Researcher: The target is DNA polymerase V: MPRQPDIRAAFIAAIQQNPKGYLCLHTDKFIAELQERHWHFSQTDANSWIERYQPDFADKTTNGSENRYWILRNMGRIF

The starting nanobody, numbered sequentially along its chain, is: EVQLVESGGGLVQPGGSLTLSCAASGFTFEPWLEAWYRQAPGKKRELVAGILLDGRTLYMDSVKGRFTISRDNAKNSVYLQMNSLRAEDTAVYYCAALGFDGRDSKYWGQGTLVTVSS

Co-folded model of the target and the binder:
């Protein structure tokens, strides 16, 4: 069973900056980073982890793929 | 309790420099992103610069080469060095920290105003 610090490290490693400057990742990159750390997640498990622990990343996938495109939302007003 | 306190904002002429500081306290976890956001009147808040837990830094295109984010772990502080300031950089600048745990793992400072004007 993977430990949360290993999953968090894989998630951070998967983060990229897109050409518009937003922080983003694809689900399969997160899976690949987990695999580098000897953990094997399905797309379902990876997407569920992101939904639970990173709710500020929005699913912006346009083609229905489970290799989802996740973008850190530009924050609206919190005040 | 978690607190983020920004300082260093002010009025500066175009081409000038400012250093923003963000002192953090009360965290029981390590944030994965520490960042500066800014919001000009009537505009959406935007990510200016960030530092990830793995040490990578990132910048919006319009500030690359002019702004530098850094972290001093001993002082639990994050800095934004802002050089070659332009009128377009005028905004309230907010320090933010994002964590992994819990529903409300997102923390904000109160903001510090930077005005770039002749």
């Amino acid at each position: 069973m993977p430990r949360q610090p290993d999953i968090r490290a894989a998630f951070i490693a998967a983060i990229q900056q897109n050409p518009k400057g937003y922080l983003c990742l694809h689900t399969d990159k997160f899976i690949a980073e987990l695999q580098e750390r000897h953990w094997h997640f399905s797309q379902t498990d990876a997407n569920s982890w992101i939904e639970r622990y990173q709710p500020d990343f929005a699913d912006k996938t346009t083609n229905g793929s489970e290799n989802r495109y996740w973008i850190l939302r530009n924050m609206g007003r919190i005040f | 309790e978690v607190q983020l306190v920004e300082s260093g904002g002010g009025l500066v002429q175009p081409g000038g420099s400012l250093t923003l500081s963000c002192a953090a306290s009360g965290f029981t976890f390590e944030p994965w992103l520490e960042a500066w956001y800014r919001q000009a009147p009537g505009k959406k808040r935007e990510l200016v610069a960030g530092i990830l837990l793995d040490g990578r830094t990132l910048y919006m295109d319009s500030v690359k080469g002019r702004f530098t984010i850094s972290r001093d772990n001993a002082k639990n502080s994050v800095y934004l060095q802002m050089n070659s300031l332009r009128a377009e950089d005028t905004a309230v600048y907010y320090c933010a920290a994002l964590g992994f745990d819990g529903r409300d793992s997102k923390y904000w400072g109160q903001g510090t105003l930077v005005t770039v004007s002749s």

Modeller: All structures and binding changes here are computed predictions, not measurements.

Researcher: What does Asp54Leu + Arg56Glu + Leu58Ser do in the binder's CDR2?

Modeller: Predicted affinity decreases sharply, and no reliable pose emerges. Originally, Asp54 rests on target Ile12, Arg56 hydrogen-bonds to the backbone of target Ile12 and Ile15, and Leu58 lies against target Gln17 and Leu23. Glutamate cannot donate those bonds, a plausible cause, though the substitutions are not separated.

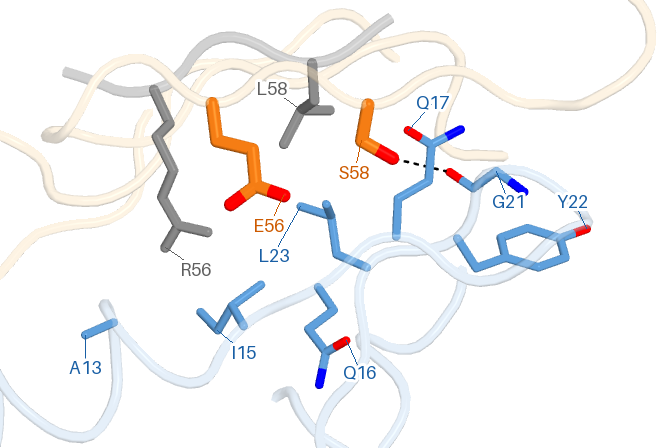
Leu58Ser and Arg56Glu near target Ile15, Gln17 and Leu23, with old side chains gray, new ones orange and target residues blue. Throughout, dashed lines are the polar contacts of just the one model drawn; a bond that most other predictions lack is treated as absent in the text.

Researcher: What about Asp54Gly + Lys106Phe, in CDR2 and CDR3?

Modeller: Predicted affinity is about unchanged. Gly54 lets go of target Ile12, which binder Leu52 picks up. Phe106 gives up lysine's salt bridge to target Asp56 and lies against target Leu72 and Met75. New hydrophobic contact may offset the losses. The starting sequence remains the working design.

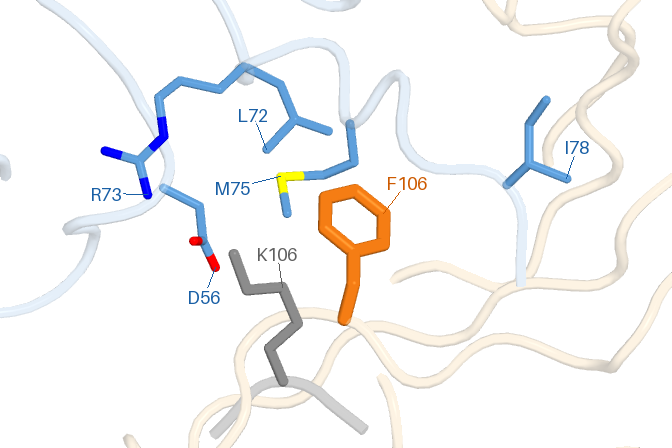
Lys106Phe beside target Asp56, Leu72 and Met75.

Researcher: And Arg56Phe alone?

Modeller: There is a large decrease in predicted affinity, with no dependable pose. A phenyl ring cannot replace arginine's hydrogen bonds to the target backbone, which suggests that those bonds help anchor CDR2.

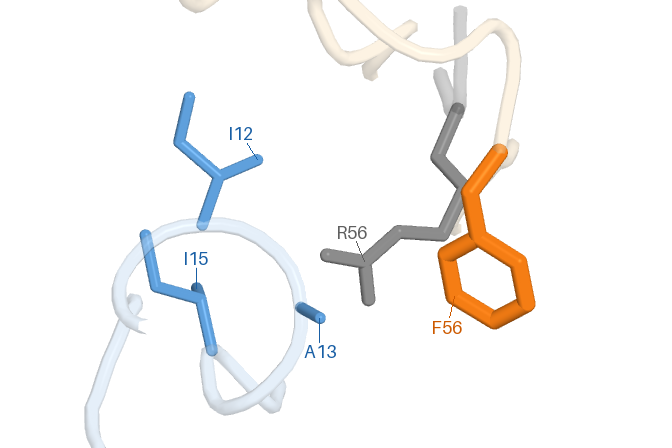
Arg56Phe with target Ile12, Ala13 and Ile15.

Researcher: How does Leu33Ile fare in CDR1?

Modeller: Predicted affinity decreases. Leu33 sits against target Leu23, whereas the isoleucine variant cannot be placed confidently. Both are hydrophobic, so branching closer to the backbone may be what spoils the fit.

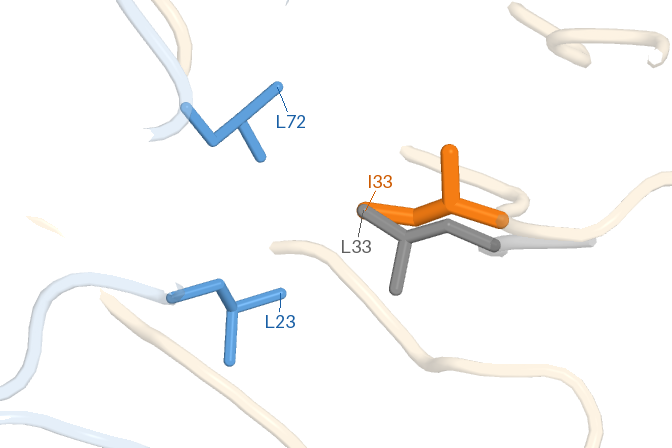
Leu33Ile near target Leu23 and Leu72.

Researcher: What happens with Leu58Phe in CDR2?

Modeller: Predicted affinity increases, and this becomes the working design. Phenylalanine keeps leucine's partners, target Gln17 and Leu23, and its broader ring may cover them better. Elsewhere, binder Arg45 reaches target Gly76 and binder Phe100 reaches target Phe11, while binder Leu98 and Lys106 leave target Met75.

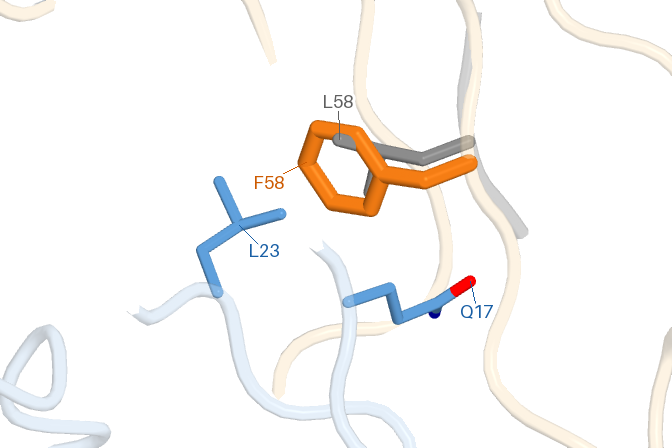
Leu58Phe beside target Gln17 and Leu23.

Researcher: And Asp101Ser + Gly102Arg + Lys106Asp, all in CDR3?

Modeller: Predicted affinity holds about level, so the set is not kept. Positions 101 and 102 previously lack steady contacts; now Ser101 makes a backbone-to-backbone hydrogen bond with target Tyr53, and Arg102 grazes target Arg52. However, Asp106 replaces lysine with a negative charge beside target Asp56, and repulsion may cancel any gain.

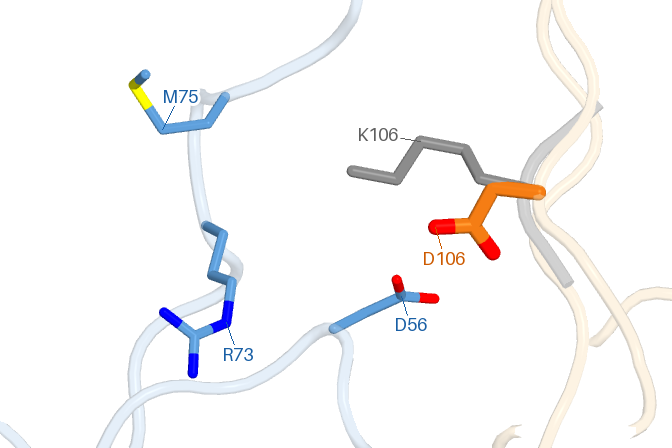
Lys106Asp with target Asp56, Arg73 and Met75.

Researcher: What comes of Phe58Leu + Phe100Gln + Asp104Glu?

Modeller: Predicted affinity decreases steeply. Phe100 in CDR3 nestles among target Arg8, Phe11, Ile12, Trp49 and Gln54, while polar glutamine only brushes that area. Leu58 undoes the earlier gain and loses target Gln17, and neither acid at 104 makes steady contact. Removing the two rings probably explains the result.

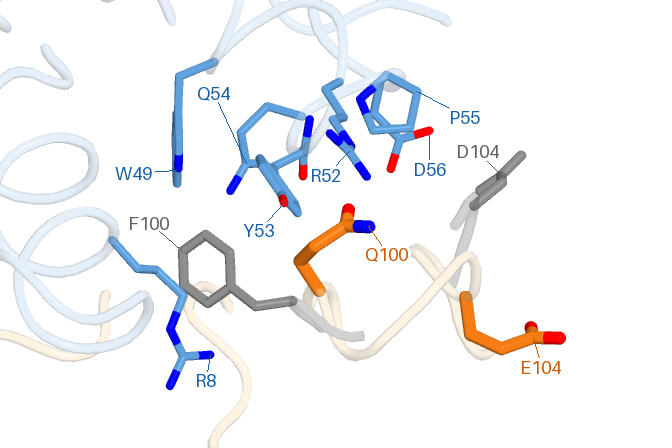
Phe100Gln and Asp104Glu with target Arg8, Trp49, Tyr53 and Gln54.

Researcher: How about Leu33Arg + Leu52Phe + Lys106Gly, one in each CDR?

Modeller: Predicted affinity decreases greatly, leaving no trustworthy pose. The old side chains touch target Leu23, Ile15 and Asp56, respectively. A charge facing Leu23 or extra bulk against Ile15 could be responsible, but this trial cannot apportion blame.

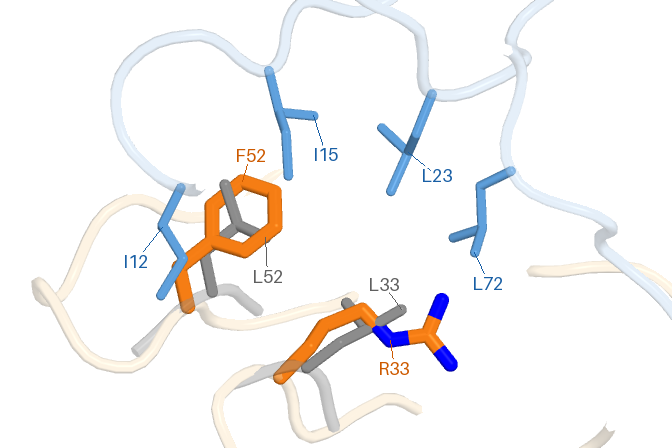
Leu52Phe and Leu33Arg near target Ile12, Ile15, Leu23 and Leu72.

Researcher: What does Trp32Phe + Gly99Tyr + Asp101Ser give?

Modeller: An increase in predicted affinity, and all three join the working design. In CDR1, Phe32 retains tryptophan's contacts with target Ile12, Ile15, Gln54 and Phe57, losing Leu72. In CDR3, two previously unengaged positions form hydrogen bonds through their backbones: Tyr99 to target Gln54, and Ser101 to target Tyr53. Binder Ser105 also bonds to target Asp56, so the loop may be better seated.

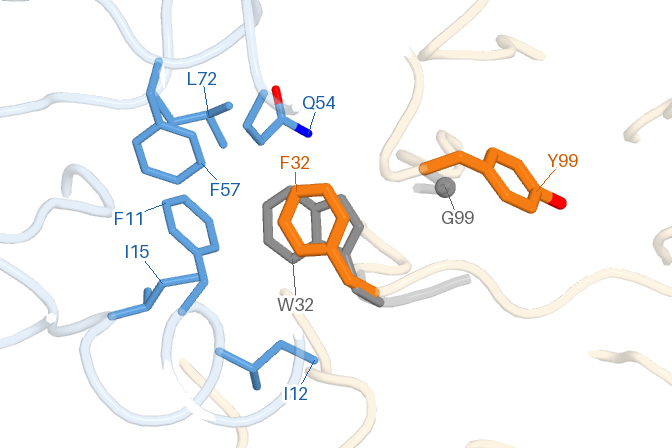
Trp32Phe and Gly99Tyr with target Ile12, Ile15, Gln54 and Phe57.

Researcher: And Tyr59Arg + Gly102Ala?

Modeller: Predicted affinity is essentially the same, and neither is carried forward. Position 59 in CDR2 bonds to target Gln17 through its backbone, which arginine preserves. Ala102 meets target Arg52 more fully than glycine does, while contacts elsewhere are both gained and lost.

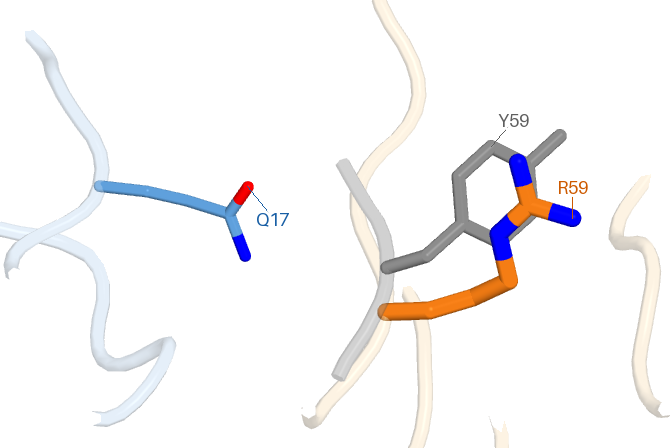
Tyr59Arg beside target Gln17.

Researcher: What follows from Leu98Tyr + Gly102Arg in CDR3?

Modeller: Predicted affinity increases, and the working design takes both. Tyr98 keeps contact with target Asp56 and Leu72 but not Met75. Where glycine only skims target Arg52, Arg102 lies along target Arg52 and Tyr53 and hydrogen-bonds to the latter, perhaps outweighing repulsion between the arginines. Binder Phe32 also gains target Phe11. Neither substitution can be credited alone.

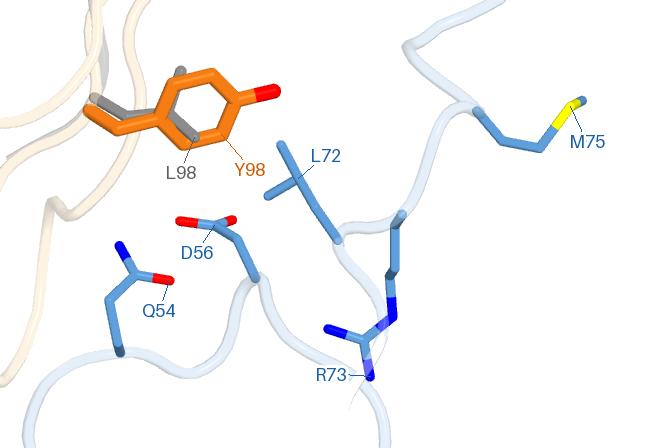
Leu98Tyr near target Asp56, Leu72 and Met75.

Researcher: How does Arg56Phe + Arg102Asp + Lys106His compare?

Modeller: Predicted affinity decreases sharply. Asp102 forms a salt bridge with target Arg52 but loses target Tyr53, and His106 trades the salt bridge to target Asp56 for a hydrogen bond. Phe56 loses arginine's bonds to the target backbone and, given its earlier effect alone, is the likeliest cause.

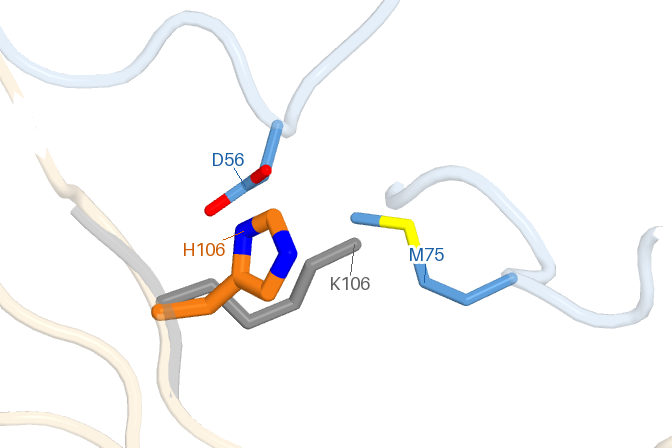
Lys106His with target Asp56 and Met75.

Researcher: And Ser101Asp by itself?

Modeller: This reversion decreases predicted affinity. The backbone bond with target Tyr53 disappears, and aspartate only grazes target Tyr53 and Pro55. That isolates a benefit of serine, whose small, neutral side chain may let the backbones approach.

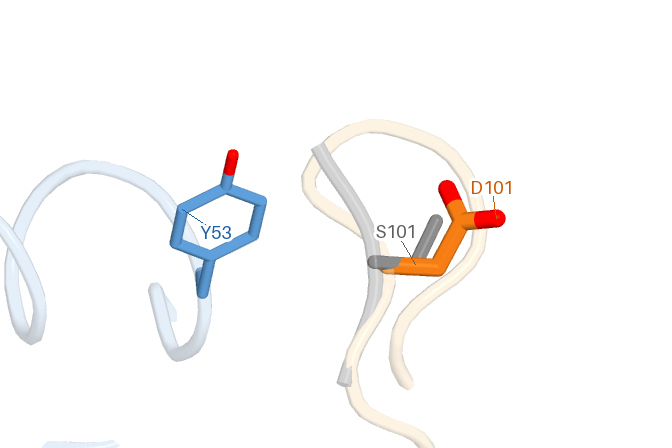
Ser101Asp beside target Tyr53.

Researcher: What about Arg56Ile + Tyr98Phe?

Modeller: Predicted affinity decreases. Phe98 keeps tyrosine's contacts with target Asp56 and Leu72, whereas Ile56 has no lasting contact. The lost arginine hydrogen bonds are again the probable cost, even though binder Phe58 now reaches target Ile15.

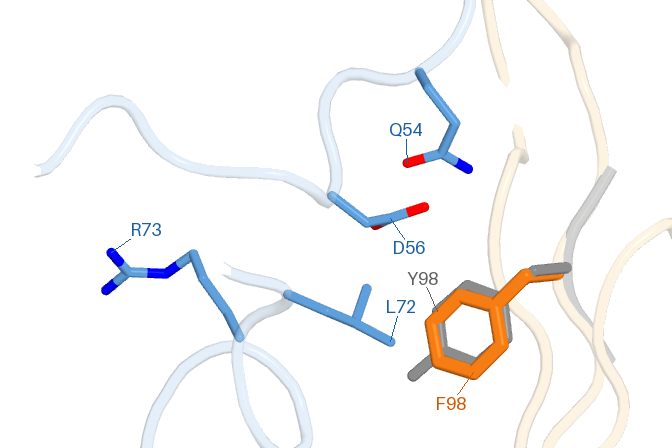
Tyr98Phe near target Asp56 and Leu72.

Researcher: What is the effect of Leu33Val + Leu53Ala + Phe100Leu?

Modeller: A large decrease in predicted affinity, with a shifted pose. Val33 still meets target Leu23, but Ala53 scarcely reaches leucine's former partner, target Ile12. Leu100 keeps target Ile12 and Gln54 while losing Arg8, Phe11 and Trp49. Shrinking all three side chains probably leaves the hydrophobic surface poorly covered.

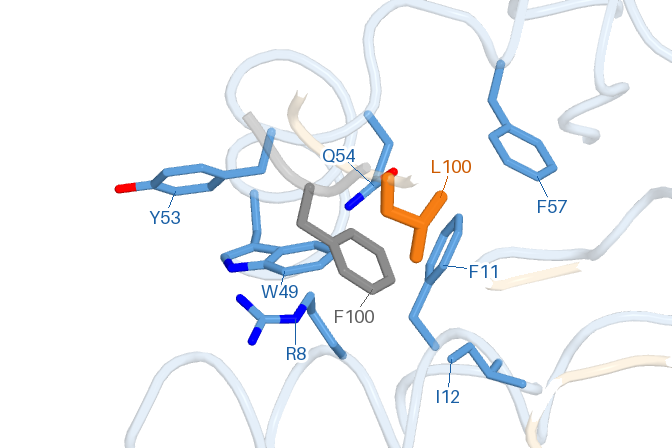
Phe100Leu among target Arg8, Phe11, Ile12, Trp49 and Gln54.

Researcher: And Asp54Val + Tyr59Gln in CDR2?

Modeller: Predicted affinity decreases. Val54 still touches target Ile12, and Gln59 keeps the backbone bond to target Gln17, so the contacts do not explain the loss.

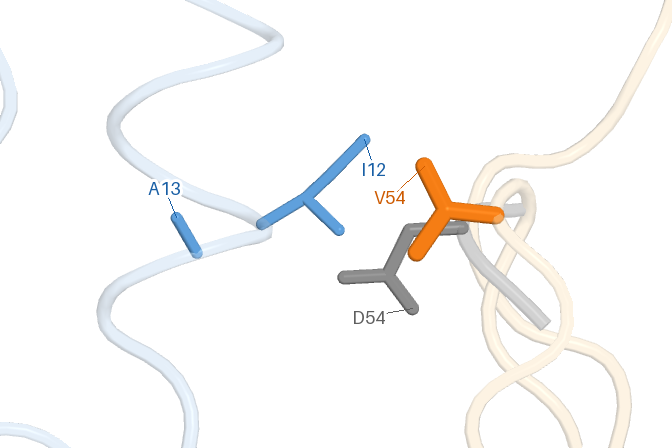
Asp54Val beside target Ile12 and Ala13.

Researcher: Which design is best overall?

Modeller: The one carrying Trp32Phe + Leu58Phe + Leu98Tyr + Gly99Tyr + Asp101Ser + Gly102Arg, with a confidently modelled interface and predicted affinity far above the start: EVQLVESGGGLVQPGGSLTLSCAASGFTFEPFLEAWYRQAPGKKRELVAGILLDGRTFYMDSVKGRFTISRDNAKNSVYLQMNSLRAEDTAVYYCAAYYFSRRDSKYWGQGTLVTVSS

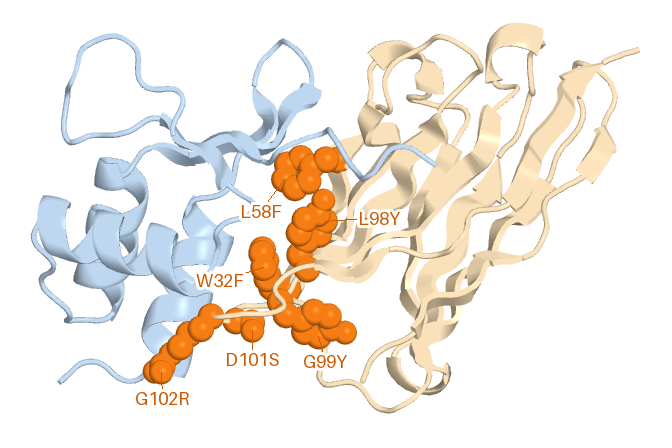
The final complex, with the target pale blue, the binder pale orange and side chains that differ from the start as orange spheres.

Researcher: What does this target want from a binder?

Modeller: The predictions favor aromatic rings at binder positions 32 and 100 over target Phe11 and Ile12, with binder Phe58 and Leu33 against target Leu23. They favor arginine at 56, donating hydrogen bonds to the target backbone. In CDR3, they favor small, neutral Ser101 beside target Tyr53, together with Tyr98, Tyr99 and Arg102, whose support comes only from combined substitutions.

Position 106 appears more tolerant, and a new salt bridge does not guarantee higher predicted affinity. The changes to avoid are hydrophobic or acidic residues at 56, isoleucine at 33 and aspartate at 101, and probably also a charge at 33 or a non-aromatic side chain at 100.